# Mutating a nanobody against a Cro/Cl family regulator

A leucine at the end of a helix sits in the middle of this binding site, flanked by an isoleucine and a charged aspartate and lysine pair. It belongs to the target, a Cro/Cl family transcriptional regulator from Burkholderiales. Every structure and binding outcome here comes from computation rather than experiment.

Target sequence: MTSHAIDEAARILGSQVDLAKALGVSKSAVNQWKGEGRQVPAEHCPQIERLTGGQVKCEELNTEVDWAYLRTPATDVEQAAS

Starting nanobody: EVQLVESGGGLVKPGGSLRLSCAASGFELQFVVMAWFRQAPGKEREFVSAITSDGSTHYADSVKGRFTISRDNAKNSLYLQMNSLRAEDTAVYYCARQLVPGTVEIPDDYDYWGQGTLVTVSS

A model of the two together, with the target as the first chain:
């Protein structure tokens, strides 16, 4: 699931090594995120989305975080809940 | 495979114009900083111009008003329009990529370089 998104980010930036360099992590860390049952750590997902101009989204990289909630401004959430 | 291939260099008279091109492959140039540098014989590589991912442009004082950097995202290409050329503009011009954001004027902050294209401004 997330390995396709990681591969697309790598293609946009040039390579998996370039992606790792841009994130400040090792190539082996990026490769481990592609492992079965693994996902990109939540802390790196916004940076990948920014680096790819929004073409690779946090939701494609990590499913453990409620990204929809984080994208919703607090005032909109308060109004919707009422 | 990342590649940068410059073209469009040549011999031109003072006051003339020339357009340099840089074809990028293996990455999408619109999401990184792209720049032109130049190196005259016996001199260090000198910053000419940069375009950042958000489209902001930067110029060395010596070229402001005469050179224009631009890009074509559909062709994955970077351009430098050089007008009002002077003898001191004679140099090999290099296209460069800055993947990790840093200082646009510093060559060491660029991780990929093309082979260069020669521009000669002479009477």
């Amino acid at each position: 699931m997330t390995s396709h998104a990681i591969d697309e980010a790598a293609r946009i930036l040039g390579s998996q090594v370039d992606l790792a360099k841009a994130l400040g992590v090792s190539k082996s860390a990026v490769n481990q995120w592609k492992g079965e049952g693994r996902q990109v750590p939540a802390e790196h997902c916004p940076q990948i989305e920014r680096l790819t101009g929004g073409q690779v989204k946090c939701e494609e990289l990590n499913t453990e975080v409620d990204w929809a909630y984080l994208r919703t401004p607090a005032t909109d959430v308060e109004q919707a809940a009422s | 495979e990342v590649q940068l291939v410059e073209s469009g260099g040549g011999l031109v008279k003072p006051g003339g114009s020339l357009r340099l091109s840089c074809a990028a492959s293996g990455f999408e140039l619109q999401f990184v900083v792209m720049a032109w540098f130049r190196q005259a014989p016996g001199k260090e590589r000198e910053f000419v111009s940069a375009i950042t991912s958000d489209g902001s442009t930067h110029y060395a004082d010596s070229v402001k008003g005469r050179f224009t950097i631009s890009r074509d995202n559909a062709k994955n290409s970077l351009y430098l329009q050089m007008n009002s050329l002077r003898a001191e503009d004679t140099a090999v011009y290099y296209c460069a990529r800055q993947l990790v954001p840093g200082t646009v004027e510093i060559p060491d902050d660029y991780d990929y370089w093309g082979q260069g294209t020669l521009v000669t401004v002479s009477s």

Numbering runs sequentially along each chain, not by an antibody scheme.

In the binder's CDR1 loop, Phe27 rests on target Leu13, and Phe31 covers target Ile12, Thr52, Gly53 and Gln55. Binder Glu28 forms a salt bridge with target Arg11 and lies against Ile12, their backbones hydrogen-bonded.

In CDR3, Arg97 hydrogen-bonds to the target's Leu13 backbone and pairs with its Asp18. Binder Leu99 lies across target Leu13, Asp18, Lys21 and Ala22. Binder Val100 touches that lysine, while binder Asp111 forms a salt bridge with it, close to the like-charged Asp18.

Each step mutates the incumbent, the best design so far.

## Step 1: L99K

Q: How does predicted affinity change with L99K?

A: It falls. The variant has no reliable placement on the target. Leucine sits beside target Leu13 and Lys21, where lysine may offer poorer packing and charge repulsion.

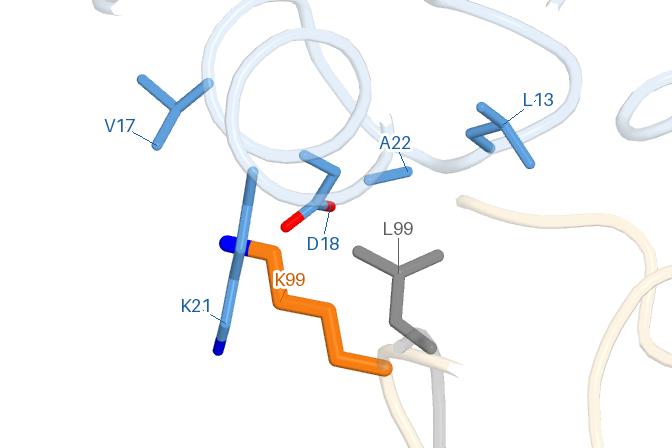
L99K overlaid on the earlier pose near target Leu13, Asp18 and Lys21, with the old side chain gray, the new orange and target residues blue. Dashes in these pictures mark polar contacts in a single prediction; a bond that most other predictions lack is treated as absent in the text.

## Step 2: E28M+L99T

Q: Would the binder be expected to bind better or worse after E28M+L99T?

A: Worse, the prediction says. Methionine cannot form the salt bridge to target Arg11, and threonine is shorter than leucine, but no dependable structure shows which matters.

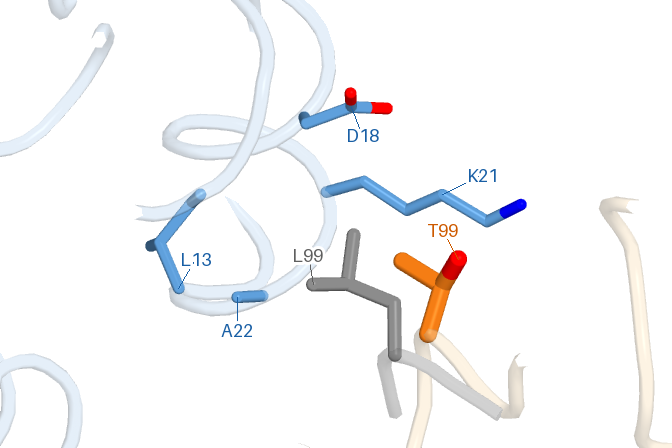
L99T overlaid near target Leu13, Asp18, Lys21 and Ala22.

## Step 3: F27N+L99Q

Q: Any predicted binding penalty from F27N+L99Q?

A: Yes, a penalty. Both original side chains touch target Leu13, so polar replacements plausibly cover it less well. Their own contacts are uncertain.

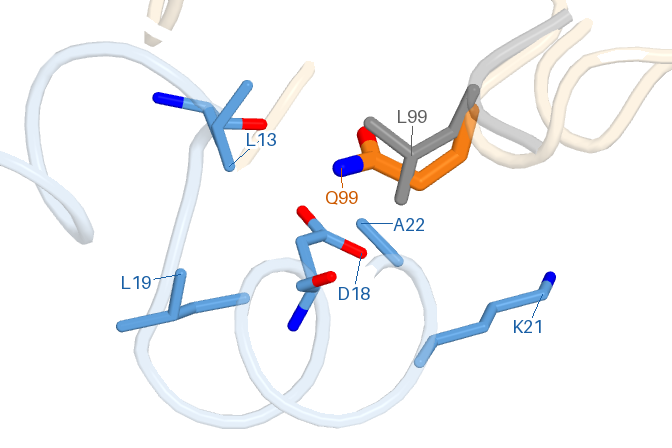
L99Q overlaid near target Leu13, Asp18 and Lys21.

## Step 4: F27L+E28V

Q: What does F27L+E28V do to predicted affinity?

A: Predicted affinity falls. The ring on target Leu13 and the charge facing target Arg11 disappear together. With no clear docking, either loss could be responsible.

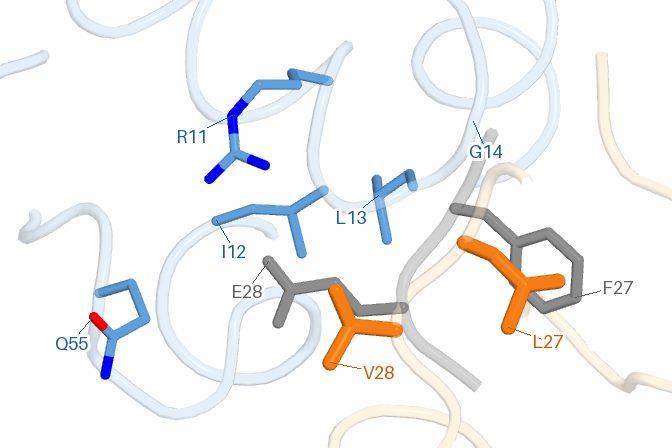
F27L+E28V beside target Arg11, Ile12 and Leu13.

## Step 5: E28V+L99R

Q: Should binding be better or worse after E28V+L99R?

A: Worse, as modelled. The bound arrangement is unresolved, but valine gives up the pairing with target Arg11, and arginine brings positive charge toward target Lys21.

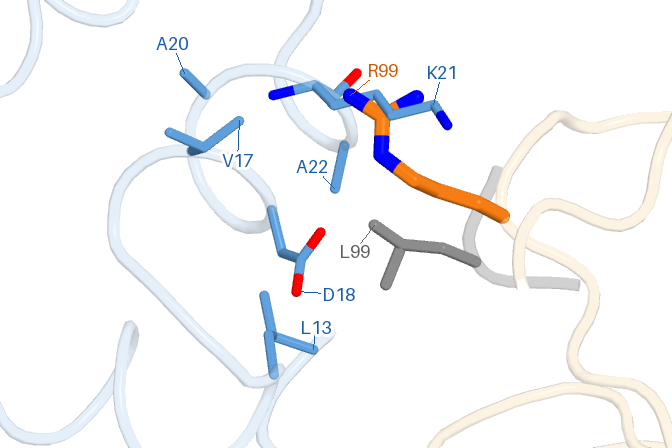
L99R overlaid near target Asp18, Lys21 and Ala22.

## Step 6: R97M+L99H

Q: Does R97M+L99H carry a predicted binding penalty?

A: It does, and the starting design remains the incumbent. Methionine cannot reproduce arginine's bonds to target Leu13 and Asp18, and histidine is more polar than leucine. Neither can be placed with confidence.

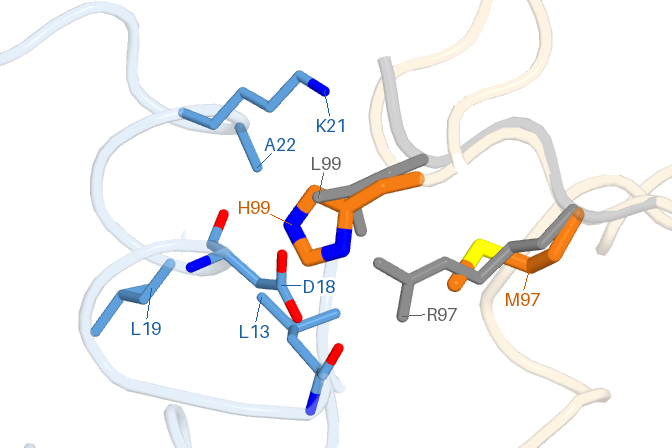
R97M+L99H overlaid near target Leu13, Asp18 and Lys21.

## Step 7: V32L+D54S

Q: How does predicted affinity respond to V32L+D54S?

A: It rises, and both mutations carry forward. Neither original residue keeps a consistent target contact. The longer Leu32 just grazes target Leu13, while Ser54 in CDR2 still has no lasting partner. Extra hydrophobic cover may help, though so faint a contact explains little.

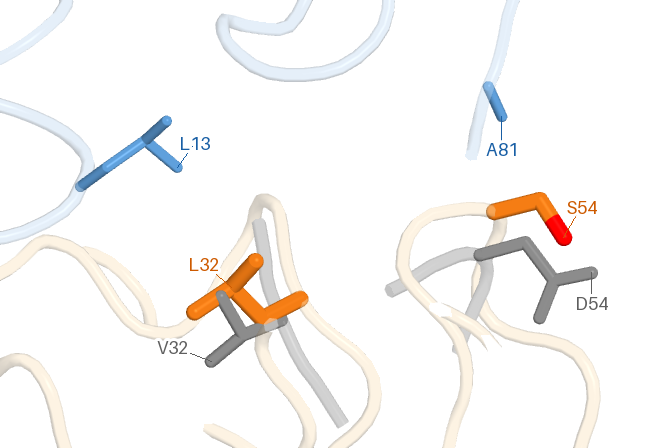
V32L+D54S with target Leu13 and Ala81.

## Step 8: F27N+E28W

Q: Is modelled binding better or worse after F27N+E28W?

A: Far worse. No trustworthy complex emerges. Asparagine removes the ring from target Leu13, and bulky tryptophan may crowd the backbone hydrogen bond to target Ile12.

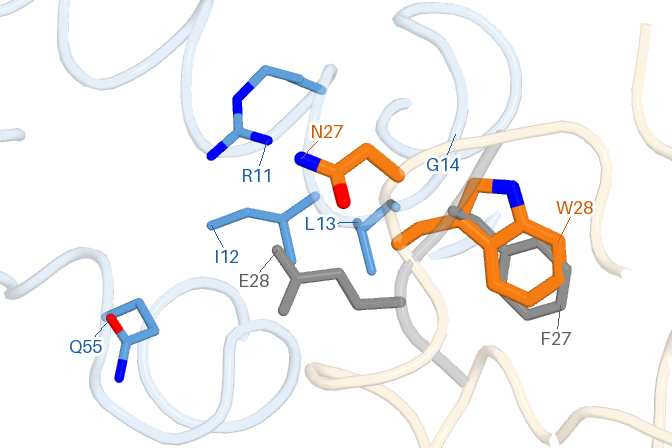
F27N+E28W beside target Arg11, Ile12 and Leu13.

## Step 9: F31I+L99I

Q: Any computed binding penalty from F31I+L99I?

A: Yes, a large one. The residues facing target Ile12 and Leu13 stay hydrophobic, so shape may be the problem. The new geometry is too uncertain to say at which position.

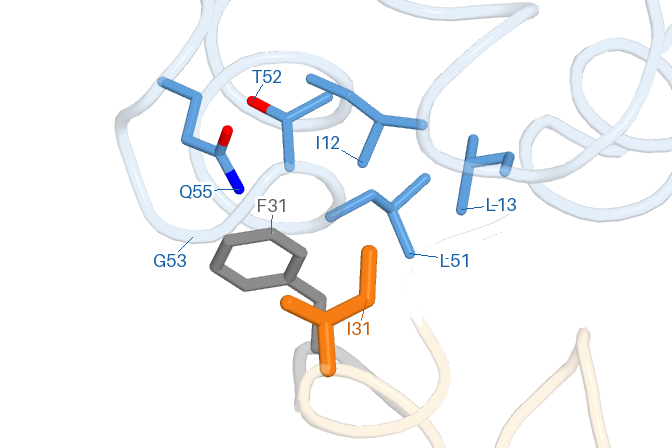
F31I beside target Ile12, Thr52 and Gln55.

## Step 10: R97K

Q: What happens to predicted affinity with R97K?

A: It falls sharply, and the binder finds no settled position. Lysine keeps the charge, so arginine's reach and branched tip probably matter, letting it engage target Asp18 and the Leu13 backbone at once.

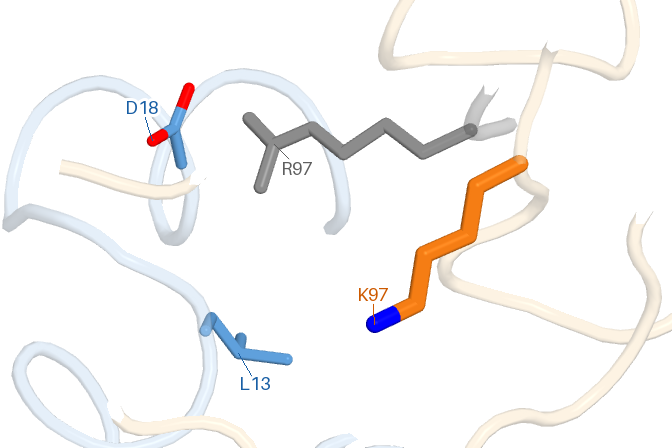
R97K beside target Leu13 and Asp18.

## Step 11: Q30R+F31V

Q: Would you expect better or worse binding after Q30R+F31V?

A: Far better, by prediction, and this becomes the incumbent. Binder Arg30 leans on target Gln55, whereas Gln30 has no stable contact. Val31 keeps target Ile12 and Thr52 but releases Gly53 and Gln55, and binder Glu28 gains a hydrogen bond to Gln55. The smaller valine may make room for that bond, though neither mutation is tested alone.

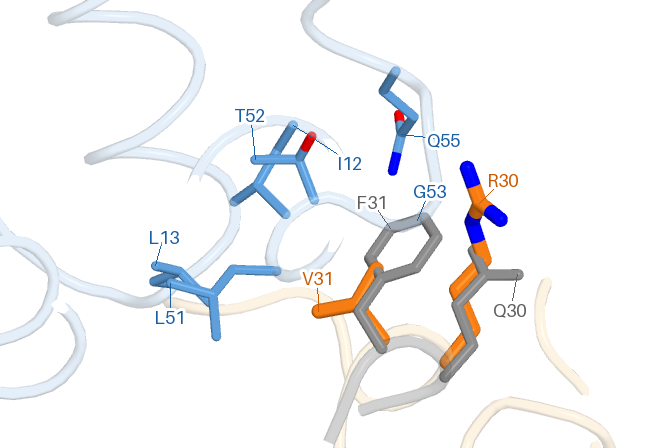
Q30R+F31V beside target Ile12, Thr52 and Gln55.

## Step 12: V31K

Q: Is a binding penalty predicted for V31K?

A: Yes, a heavy one. Valine nestles against target Ile12 and Thr52, where a long, charged lysine is probably costly to bury. Its placement stays undetermined.

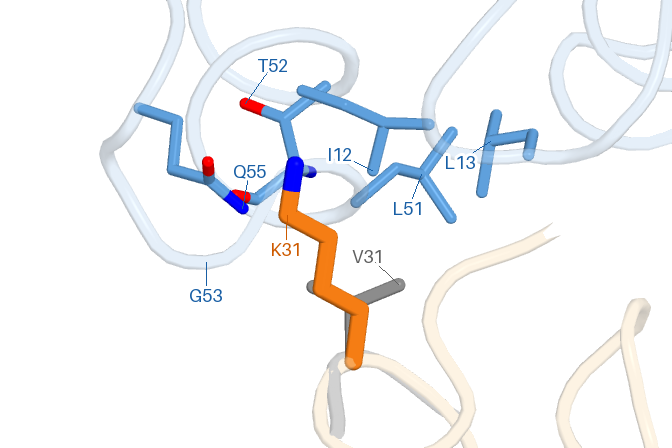
V31K overlaid near target Ile12 and Thr52.

## Step 13: F27M+L99N

Q: Where does predicted affinity go with F27M+L99N?

A: Steeply down. Flexible methionine and short, polar asparagine may both cover target Leu13 less well than the originals, although there is no credible complex to inspect.

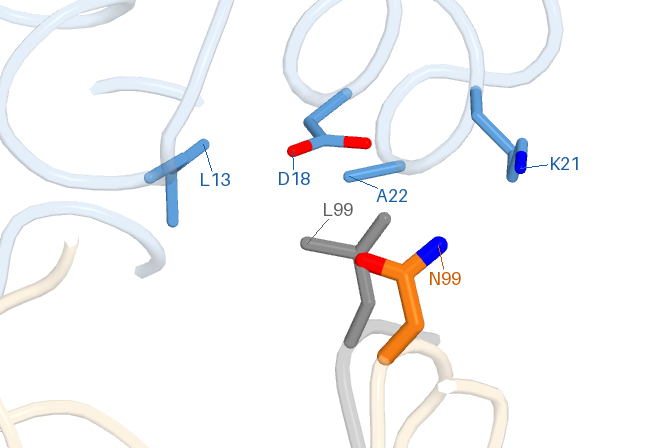
L99N overlaid near target Leu13, Asp18 and Ala22.

## Step 14: V31T+L99H

Q: Should the nanobody bind better or worse after V31T+L99H?

A: Far worse, as computed. Threonine puts a hydroxyl where valine meets target Ile12, and histidine replaces the leucine on target Leu13. Added polarity is a plausible cause, but the new contacts are unknown.

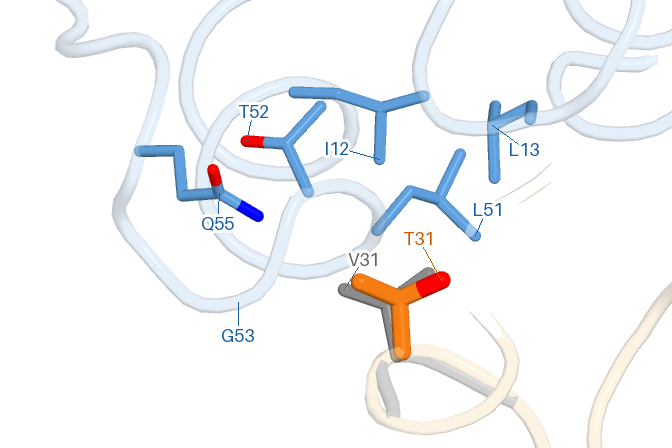
V31T overlaid near target Ile12 and Thr52.

## Step 15: E28Q

Q: Any predicted binding penalty from E28Q?

A: None; it's a predicted bonus, and Gln28 joins the incumbent. It keeps the packing and backbone bond with target Ile12 and the hydrogen bond to target Gln55. The salt bridge to target Arg11 goes, as does binder Arg30's contact with Gln55. Lost contacts do not explain a gain, but a neutral amide may be cheaper to shield from water.

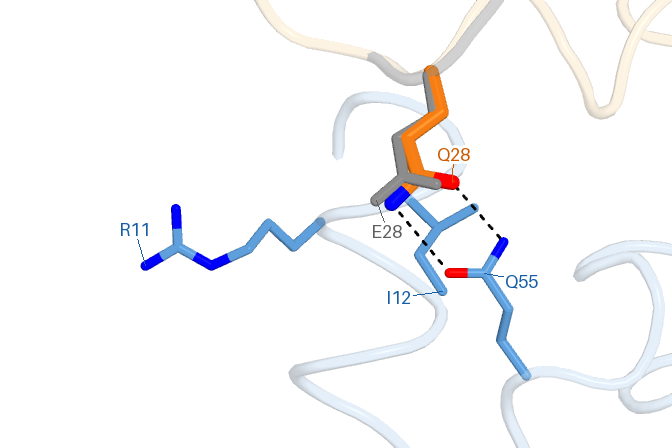
E28Q beside target Arg11, Ile12 and Gln55.

## Step 16: L99T

Q: How does L99T change predicted affinity?

A: It falls. Threonine still touches target Asp18 and Lys21 but loses Leu13 and Ala22. Relative to the incumbent, binder Asp111 gains a salt bridge to Lys21, and binder Tyr112 touches and hydrogen-bonds to Asp18. These additions apparently cannot repay the lost hydrophobic packing.

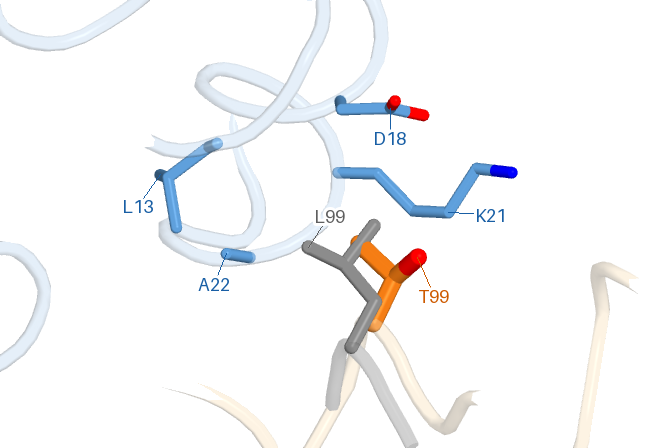
L99T beside target Leu13, Asp18, Lys21 and Ala22.

## Step 17: G102A+T103P

Q: Is predicted binding better or worse after G102A+T103P?

A: Neither; it should be similar, so the incumbent stays. These CDR3 positions make no persistent target contact before or after, which may be why they tolerate change.

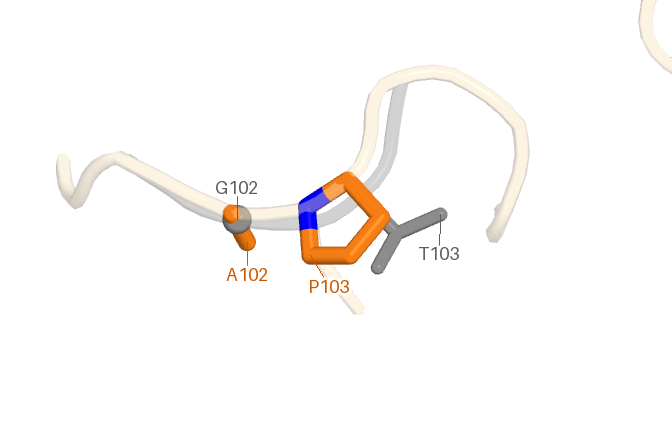
G102A+T103P, with no target residue close enough to draw.

## Step 18: V31D+L99Y

Q: Does V31D+L99Y bring a modelled binding penalty?

A: Yes, a severe one, with no convincing fit. Aspartate brings charge to valine's place against target Ile12, and tyrosine may be too large for leucine's place by target Ala22.

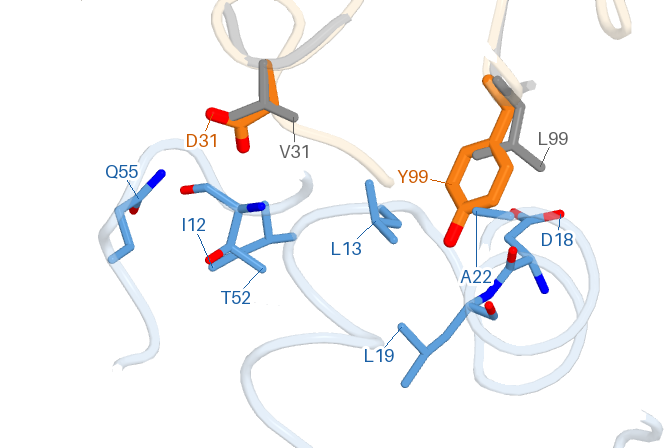
V31D+L99Y overlaid near target Ile12, Leu13, Ala22 and Thr52.

## Step 19: G26F+R97L

Q: What change in predicted affinity follows G26F+R97L?

A: A large drop, leaving the docking unclear. Binder Gly26 only brushes target Arg11 and Gly14, where phenylalanine might not fit. Leucine also cannot make arginine's polar bonds to target Leu13 and Asp18.

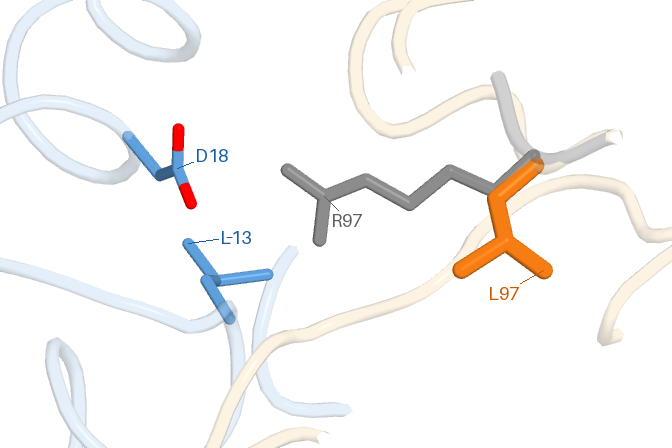
R97L overlaid near target Leu13 and Asp18.

## The resulting design: E28Q+Q30R+F31V+V32L+D54S

The overall best is the incumbent from step 15. It is predicted to bind far better than the start, with moderate confidence in its modelled interface.

Final nanobody: EVQLVESGGGLVKPGGSLRLSCAASGFQLRVLVMAWFRQAPGKEREFVSAITSSGSTHYADSVKGRFTISRDNAKNSLYLQMNSLRAEDTAVYYCARQLVPGTVEIPDDYDYWGQGTLVTVSS

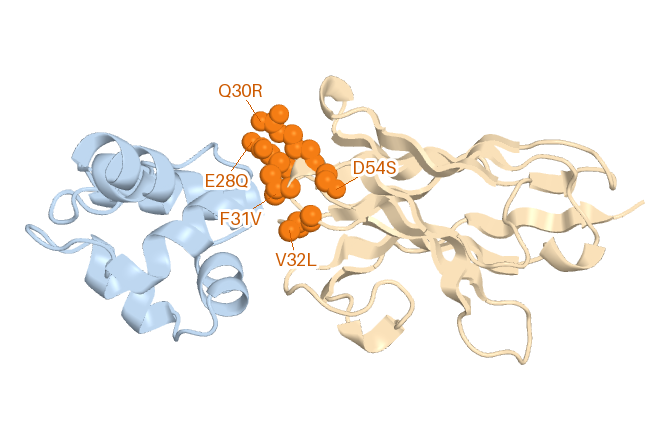
The whole final complex, target pale blue and binder pale orange, with side chains that differ from the start as orange spheres.

## What this target wants from a binder

The predictions favor hydrophobic cover over target Ile12 and Leu13, edged with hydrogen bonds. In CDR3, they favor Arg97, linking target Asp18 and the Leu13 backbone, and Leu99, reaching target Leu13 and Ala22.

In CDR1, they favor neutral, hydrogen-bonding Gln28 and small, nonpolar Val31, the latter tested alongside Arg30. Leu32 and CDR2's Ser54 are likewise supported only as a pair. Binder Phe27 seems worth keeping, though it is never mutated alone.

On the binder, the predictions argue against lysine at 31, 97 or 99 and threonine at 99. Every other replacement tried at 97 or 99 also loses, though always with a second mutation. A salt bridge is no guarantee of better predicted binding: the one to target Arg11 is dispensable, and one to target Lys21 does not make up for losing Leu99.